Designing a minibinder against a DUF3775 domain

A phenylalanine on one of the target's helices is the landmark of this site. Aspartates and glutamates surround it, and a nearby loop presents a leucine. The target is a DUF3775 domain-containing protein from Sphingomonadales, and the binder is a miniprotein of 90 residues.

Target sequence: MDRRSILASLLAFDRPLPELNDALDGLEWSDEPVETLRRTHIAAVVRRFAAATLTAGEVEAWASLVESREDLGFEPRHEEAIADALFDLGNPDLQGALHEIVDDLLEALEG

Starting binder sequence: MRVLRRFRGRYRGFGRRRRFRSLKALRRLPGFEEDADRLEELKAQFLFLRREAHRTKDPEIQRAYKEVEDEYFDFKERLRRRVREARARQ

Computed backbone of the complex, before any changes:
């Protein structure tokens, strides 16, 4: 898979984290933003947690992995909302436990 | 850390699009404002050194990255535990 396709798969979180990590490990380092993280990507992950199809640990690991990428851009005009949401997901407990902040997260991402 | 002093002006602004917002909920907990400041500083150092460690093979930078990575994640885990305990008492 090429870089763009691997990053699109990461953002959609359509594969298990071990597969995503393996694919990403095969990429040469880059800081060129070739895919865009959007509010809809994060909201979908939060909803999957709320529906119990993702665990809090999977969400935390996903958010940390996404945050680590230098080759992702943020949706224009929503950079702060995206950065805040990634922080909340990747640092549970600091702003509240994930199950306690779901509604606030979705409101911030979709409002 | 001596290597961070060499790069101080470059790392404090680094990663603005990935920086924390104000950490409002954390700063409002009694006793955690200084911890929020420290977390922001460690994250800035971590993000800067991670990028520098990918960009260069300088052994001094590689060691600094490993040290800050360990410090950042250790501090973050201890902070998360302390915050859970503090919130459970409210």
């Amino acid at each position: 898979m090429d870089r763009r396709s691997i990053l699109a798969s990461l953002l959609a979180f359509d594969r298990p984290l071990p597969e995503l990590n393996d694919a990403l490990d095969g990429l040469e380092w880059s800081d060129e933003p070739v895919e865009t993280l959007r509010r809809t990507h994060i909201a979908a992950v939060v909803r999957r947690f709320a529906a119990a199809t993702l665990t809090a640990g999977e969400v935390e690991a996903w958010a940390s992995l996404v945050e680590s990428r230098e080759d992702l851009g943020f949706e224009p005009r929503h950079e702060e909302a995206i950065a805040d949401a990634l922080f909340d997901l990747g640092n549970p407990d600091l702003q509240g436990a994930l199950h306690e902040i779901v509604d606030d997260l979705l409101e911030a991402l979709e409002g | 850390m001596r290597v961070l002093r060499r790069f101080r002006g470059r790392y404090r602004g680094f990663g603005r699009r990935r920086r924390f917002r104000s950490l409002k909920a954390l700063r409002r907990l009694p006793g955690f404002e200084e911890d929020a400041d420290r977390l922001e500083e460690l994250k800035a150092q971590f993000l800067f050194l991670r990028r520098e460690a990918h960009r260069t093979k300088d052994p001094e930078i590689q060691r600094a990255y490993k040290e800050v990575e360990d410090e950042y994640f250790d501090f973050k885990e201890r902070l998360r535990r302390r915050v859970r305990e503090a919130r459970a008492r409210q």

All structures and outcomes described here were computed by a model and may not reflect real binding. Each step altered the working design, meaning the best binder so far, and was compared with it.

The first step put tyrosine in place of Arg50 and alanine in place of Val83. This variant was predicted to lose affinity. Arg50, on the binder's third helix, had formed salt bridges with the target's Glu67 and Glu70, while Val83, on the fourth, had rested against the target's Leu94. The variant could not be placed reliably, and either the lost charge or the smaller side chain might have been responsible.

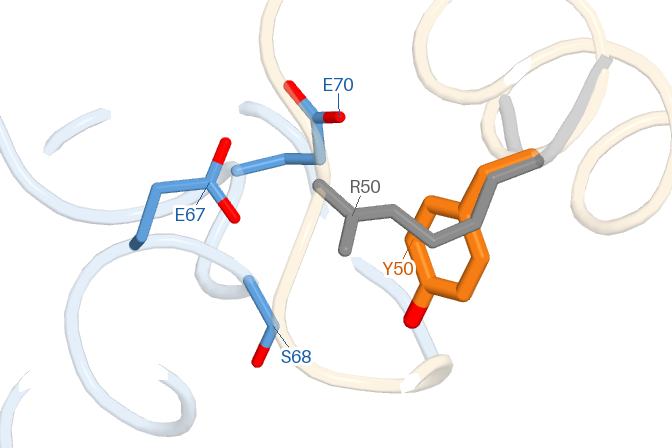
Tyrosine (orange) in place of Arg50 (gray) near the target's Glu67, Ser68 and Glu70 (blue), with the variant laid onto the earlier pose. Throughout, dashed lines are the polar contacts of just the one model drawn; the description keeps to bonds found in a majority of the models.

With methionine in place of Arg19 and isoleucine in place of Val83, the binder likely ranked far below the working design. Arg19, in a loop, had only grazed the target's Ala83, and isoleucine is only slightly larger than valine. No dependable complex emerged, and the earlier contacts did not explain so large a drop.

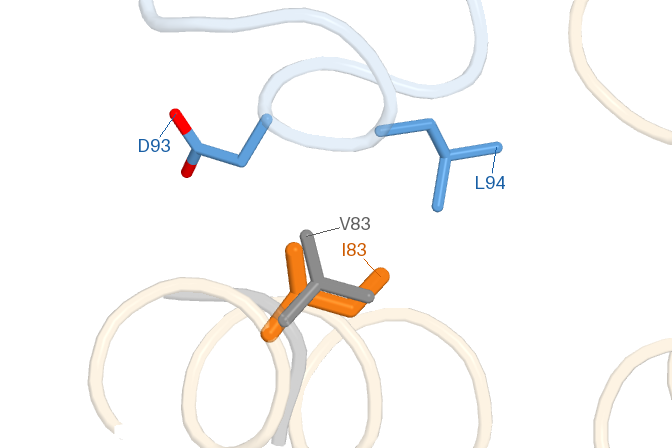
Isoleucine in place of Val83, with the target's Asp93 and Leu94.

With phenylalanine in place of Arg50 and methionine in place of Arg84, predicted binding was far weaker. Arg84 had paired with the target's Asp93, so both substitutions removed a positive charge facing an acidic residue. That plausibly explained why the binder found no clear position, though the costs could not be separated.

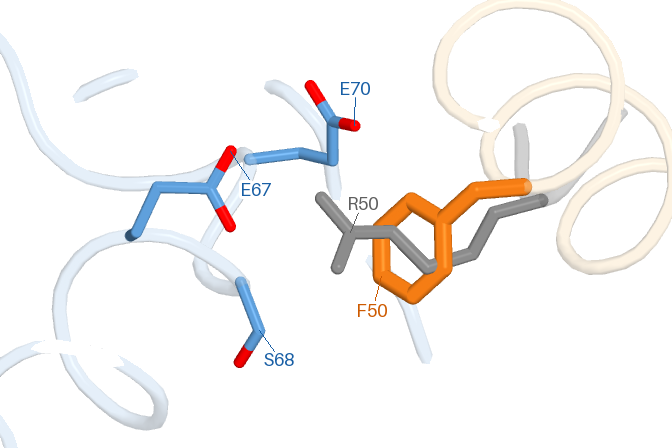
Phenylalanine in place of Arg50 near the target's Glu67, Ser68 and Glu70, with the variant laid onto the earlier pose.

The variant with arginine in place of Ala25 and alanine in place of Leu79 was expected to roughly keep its affinity. Ala25, on the second helix, had touched the target's Gln95. Arginine added a hydrogen bond to that residue's backbone, lay against the target's Ile101 and formed a salt bridge with its Asp104. Meanwhile, alanine at 79 scarcely reached the target's Leu94, which leucine had packed against. Gains and losses may have cancelled, and the working design stayed unchanged.

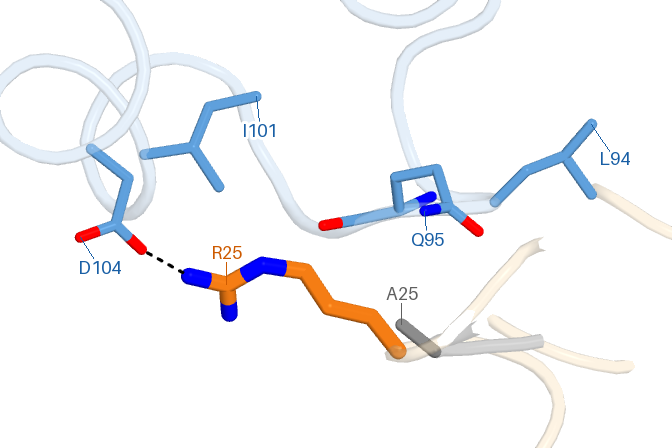
Arginine in place of Ala25, with the target's Leu94, Gln95, Ile101 and Asp104.

With arginine in place of Leu39, the binder likely ranked far below the working design. This third-helix leucine had packed against the target's Phe87, and without it the binder's placement became uncertain. Even on an acidic target, a charged group is probably a poor substitute where a hydrocarbon side chain covers an aromatic ring.

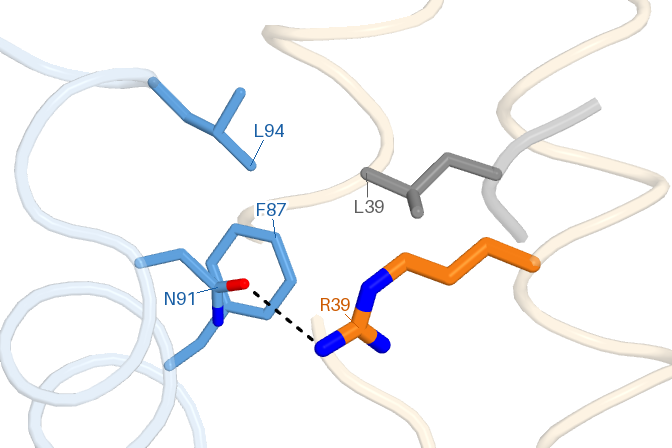
Arginine in place of Leu39, with the target's Phe87, Asn91 and Leu94.

With lysine in place of Leu79, modelled binding was far weaker. The leucine's contact with the target's Leu94 gave way to no trustworthy arrangement at all. Since alanine had been tolerated here, albeit alongside another substitution, the trouble was probably a charge in a nonpolar spot more than the loss of leucine itself.

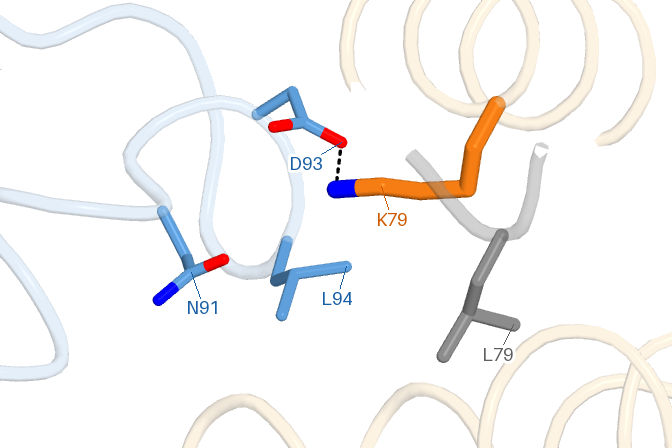
Lysine in place of Leu79, with the target's Asn91, Asp93 and Leu94.

The variant with valine in place of Arg21 was predicted to lose much of its affinity. From the second helix, Arg21 had lain along the target's Asp84 and formed salt bridges with it and Asp88. Short, uncharged valine cannot pair with these acids, which may be why the model could not settle on a complex.

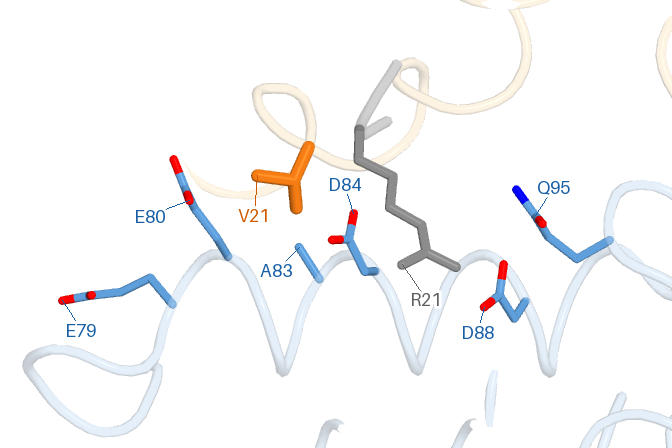
Valine in place of Arg21, with the target's Glu79, Glu80, Ala83, Asp84, Asp88 and Gln95.

With lysine in place of Arg80, the binder likely ranked alongside the working design. This fourth-helix arginine had formed salt bridges with the target's Glu60 and Asp93 and a hydrogen bond to the backbone of its Pro92. Lysine simply packed against the target's Asp93 and Leu94. Those polar links thus seemed dispensable with a long, positive side chain retained, but the substitution was not kept.

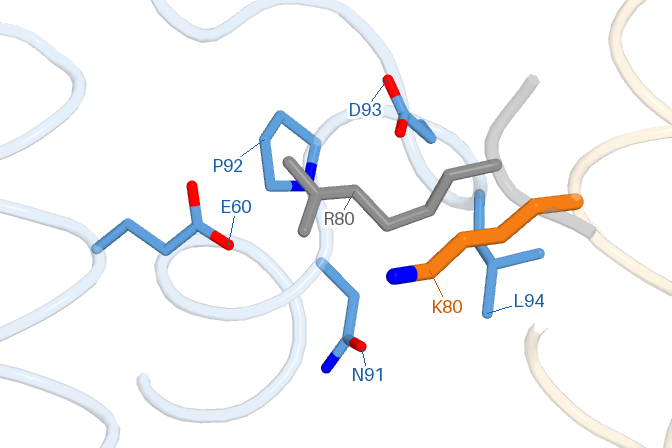
Lysine in place of Arg80, with the target's Glu60, Asn91, Pro92, Asp93 and Leu94.

With phenylalanine in place of Val83, computed binding was far weaker, and no convincing pose remained. Unlike the earlier changes at this position, this one was made alone. The ring may have been too bulky for the space valine filled beside the target's Leu94.

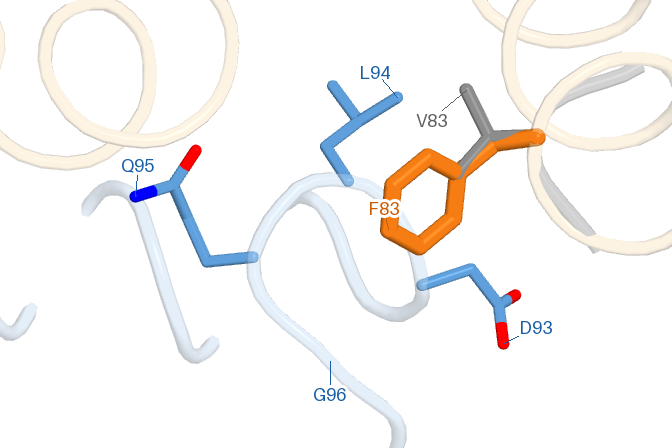
Phenylalanine in place of Val83 near the target's Asp93, Leu94, Gln95 and Gly96, with the variant laid onto the earlier pose.

The variant with lysine in place of Arg50 and methionine in place of Val83 was expected to lose affinity sharply. It could not be positioned with confidence, although it kept a positive charge for the target's Glu67 and Glu70 and a nonpolar group for its Leu94. Shape may matter at either position, but Arg50 was never changed alone, so its own contribution remained unresolved.

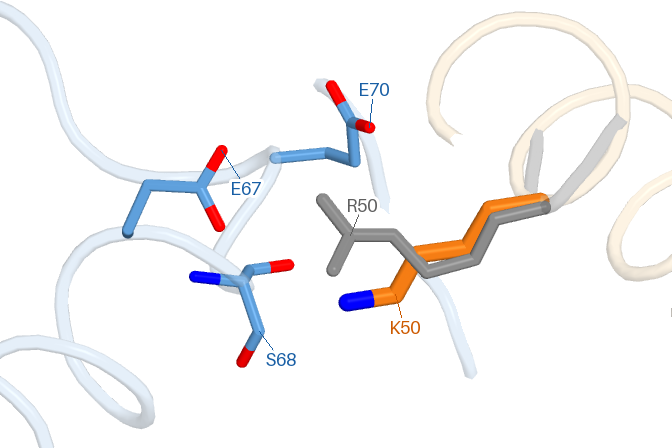
Lysine in place of Arg50 near the target's Glu67, Ser68 and Glu70, with the variant laid onto the earlier pose.

With glutamine in place of Lys43 and lysine in place of Arg55, both on the third helix, the binder likely ranked far above the working design. Lys43 had formed a salt bridge with the target's Glu67, whereas glutamine packed against its Phe87. Neither residue at 55 held a steady contact. Elsewhere, the binder's Arg18 let go of the target, its Phe20 gained packing on the target's Ala83 and Asp84, and its Ser22 settled against Phe87. A closer fit around that ring may explain the gain, though neither substitution was tested alone. Both were carried forward.

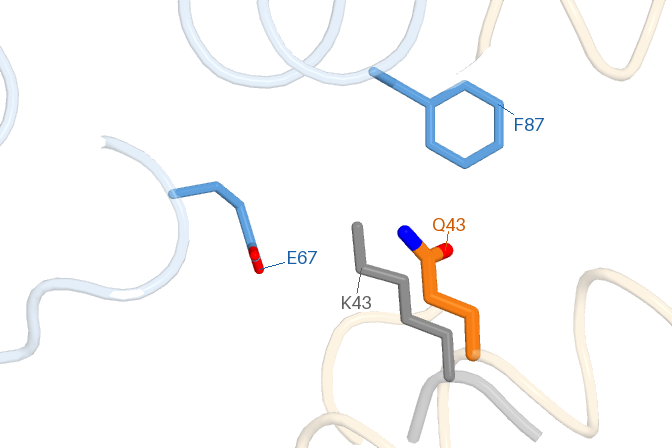
Glutamine in place of Lys43, with the target's Glu67 and Phe87.

With glutamine in place of Arg21 and histidine in place of Tyr72, predicted binding was far weaker than for the new working design. Glutamine only brushed the target's Asp84, and the salt bridges to it and Asp88 disappeared. Tyr72, on the fourth helix, had just reached the target's Asn91, and histidine made no lasting contact. The binder shifted, and its Phe20 lost its packing. Given the valine result, losing Arg21 was the likelier cause.

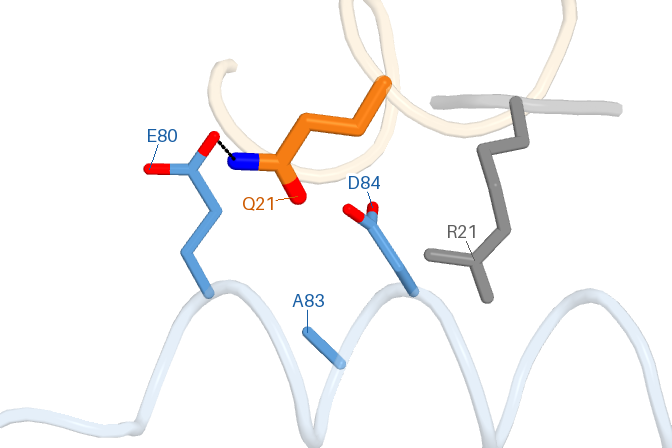
Glutamine in place of Arg21 near the target's Glu80, Ala83 and Asp84, with the old binder laid onto the new pose.

The variant with isoleucine in place of Ser22 was predicted to lose a great deal of affinity. This second-helix serine had nestled against the target's Phe87 and Leu94 while hydrogen bonding to its Asp88 and Gln95. Isoleucine merely skimmed Gln95, and the binder moved, drawing its Phe20 off the target's Asp84 and Phe87. The larger side chain lacked a hydroxyl and may also have crowded the site.

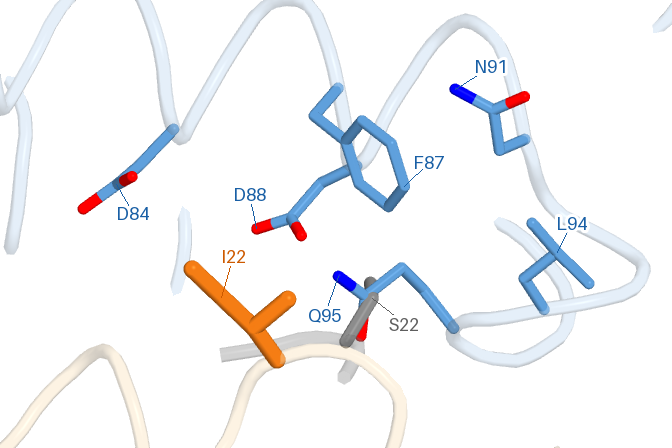
Isoleucine in place of Ser22, with the target's Asp84, Phe87, Asp88, Asn91, Leu94 and Gln95.

With methionine in place of Leu47, the binder likely ranked above the working design, and the substitution was kept. Both side chains made only glancing contact with the target's Glu67, so the local contacts did not explain the gain. The binder's Leu39 regained packing on the target's Phe87, hinting that flexible methionine helped the third helix settle.

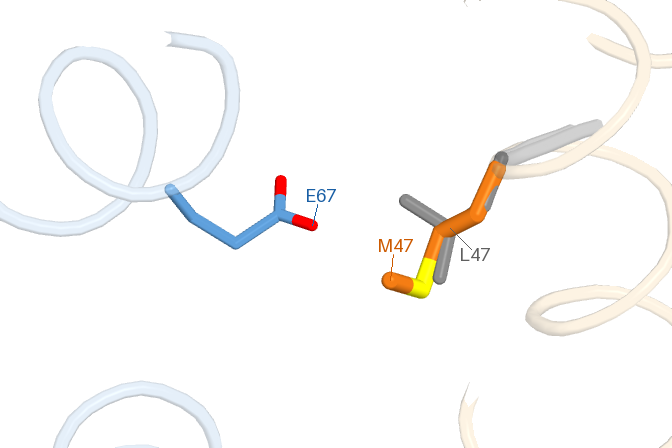
Methionine in place of Leu47, with the target's Glu67.

With glycine in place of Ser22, modelled binding was far weaker. Serine's hydrogen bond to the target's Asp88 and its packing on Phe87 and Leu94 were reduced to faint contact with Phe87 and Gln95. Since both a larger and a smaller residue fared poorly, the position seemed to need serine's compact shape and hydroxyl.

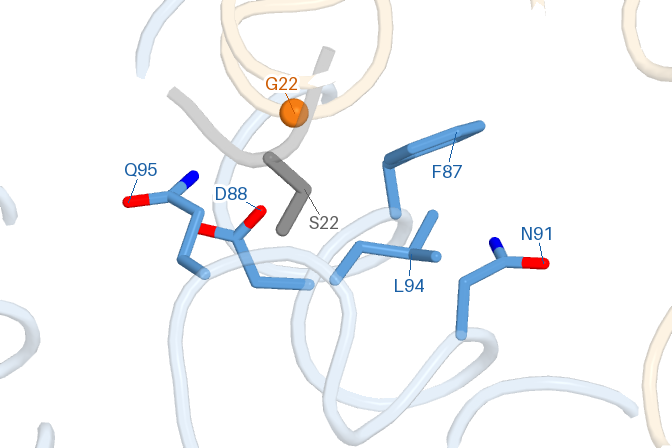
Glycine in place of Ser22, with the target's Phe87, Asp88, Asn91, Leu94 and Gln95.

The variant with glycine in place of Leu23 and leucine in place of Ala53 was expected to lose affinity heavily. Leu23, on the second helix, had packed against the target's Phe87, while glycine made no steady contact. Leucine at 53 newly reached the target's Asp31, but the pose shifted, pulling the binder's Phe20 off Phe87 and breaking Ser22's hydrogen bond to the target's Asp88. Uncovering the ring was a plausible cause, though the substitutions were not separated.

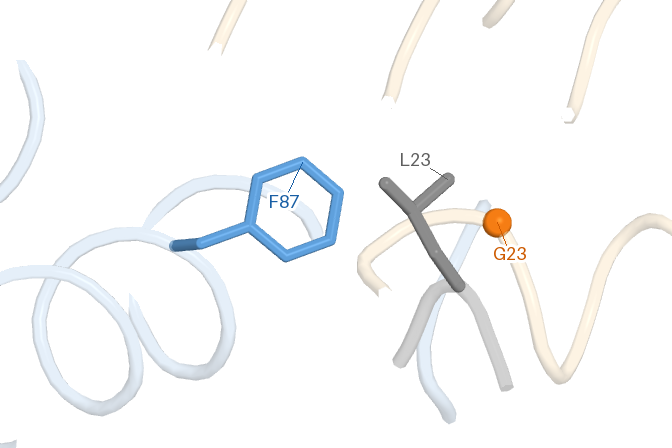
Glycine in place of Leu23, with the target's Phe87.

The best design overall carried glutamine in place of Lys43, methionine in place of Leu47 and lysine in place of Arg55. It was predicted to bind far better than the starting binder, with a confidently modelled interface.

Final binder sequence: MRVLRRFRGRYRGFGRRRRFRSLKALRRLPGFEEDADRLEELQAQFMFLRREAHKTKDPEIQRAYKEVEDEYFDFKERLRRRVREARARQ

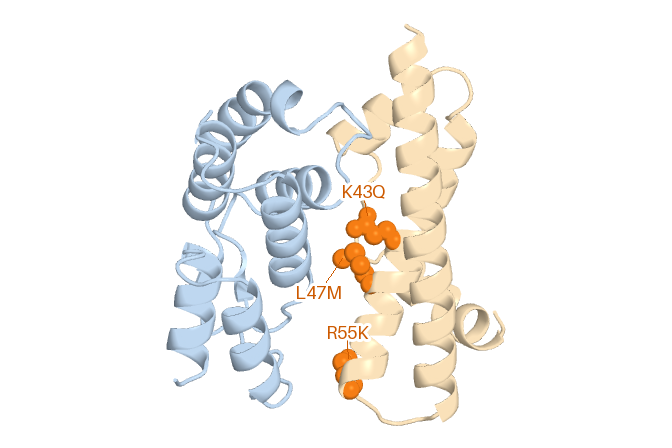
The final complex, with the target pale blue, the binder pale orange and the side chains that differ from the start as orange spheres.

The predictions favored enclosing the target's Phe87 with uncharged side chains: the binder's Phe20, Leu23, Leu39 and Gln43, plus the small Ser22, which also hydrogen bonded to the target's Asp88. Against the target's Leu94, they favored modest nonpolar residues, namely Leu79 and Val83. Positive charge suited the surrounding acids, most clearly the binder's Arg21 facing Asp84 and Asp88, and less certainly its Arg50 facing Glu67 and Arg84 facing Asp93. Position 80 accepted arginine or lysine. The changes to avoid, by these predictions, were positive charge at 39 or 79, a bulky ring at 83, loss of the arginine at 21 or the serine at 22, and probably removal of the side chain at 23.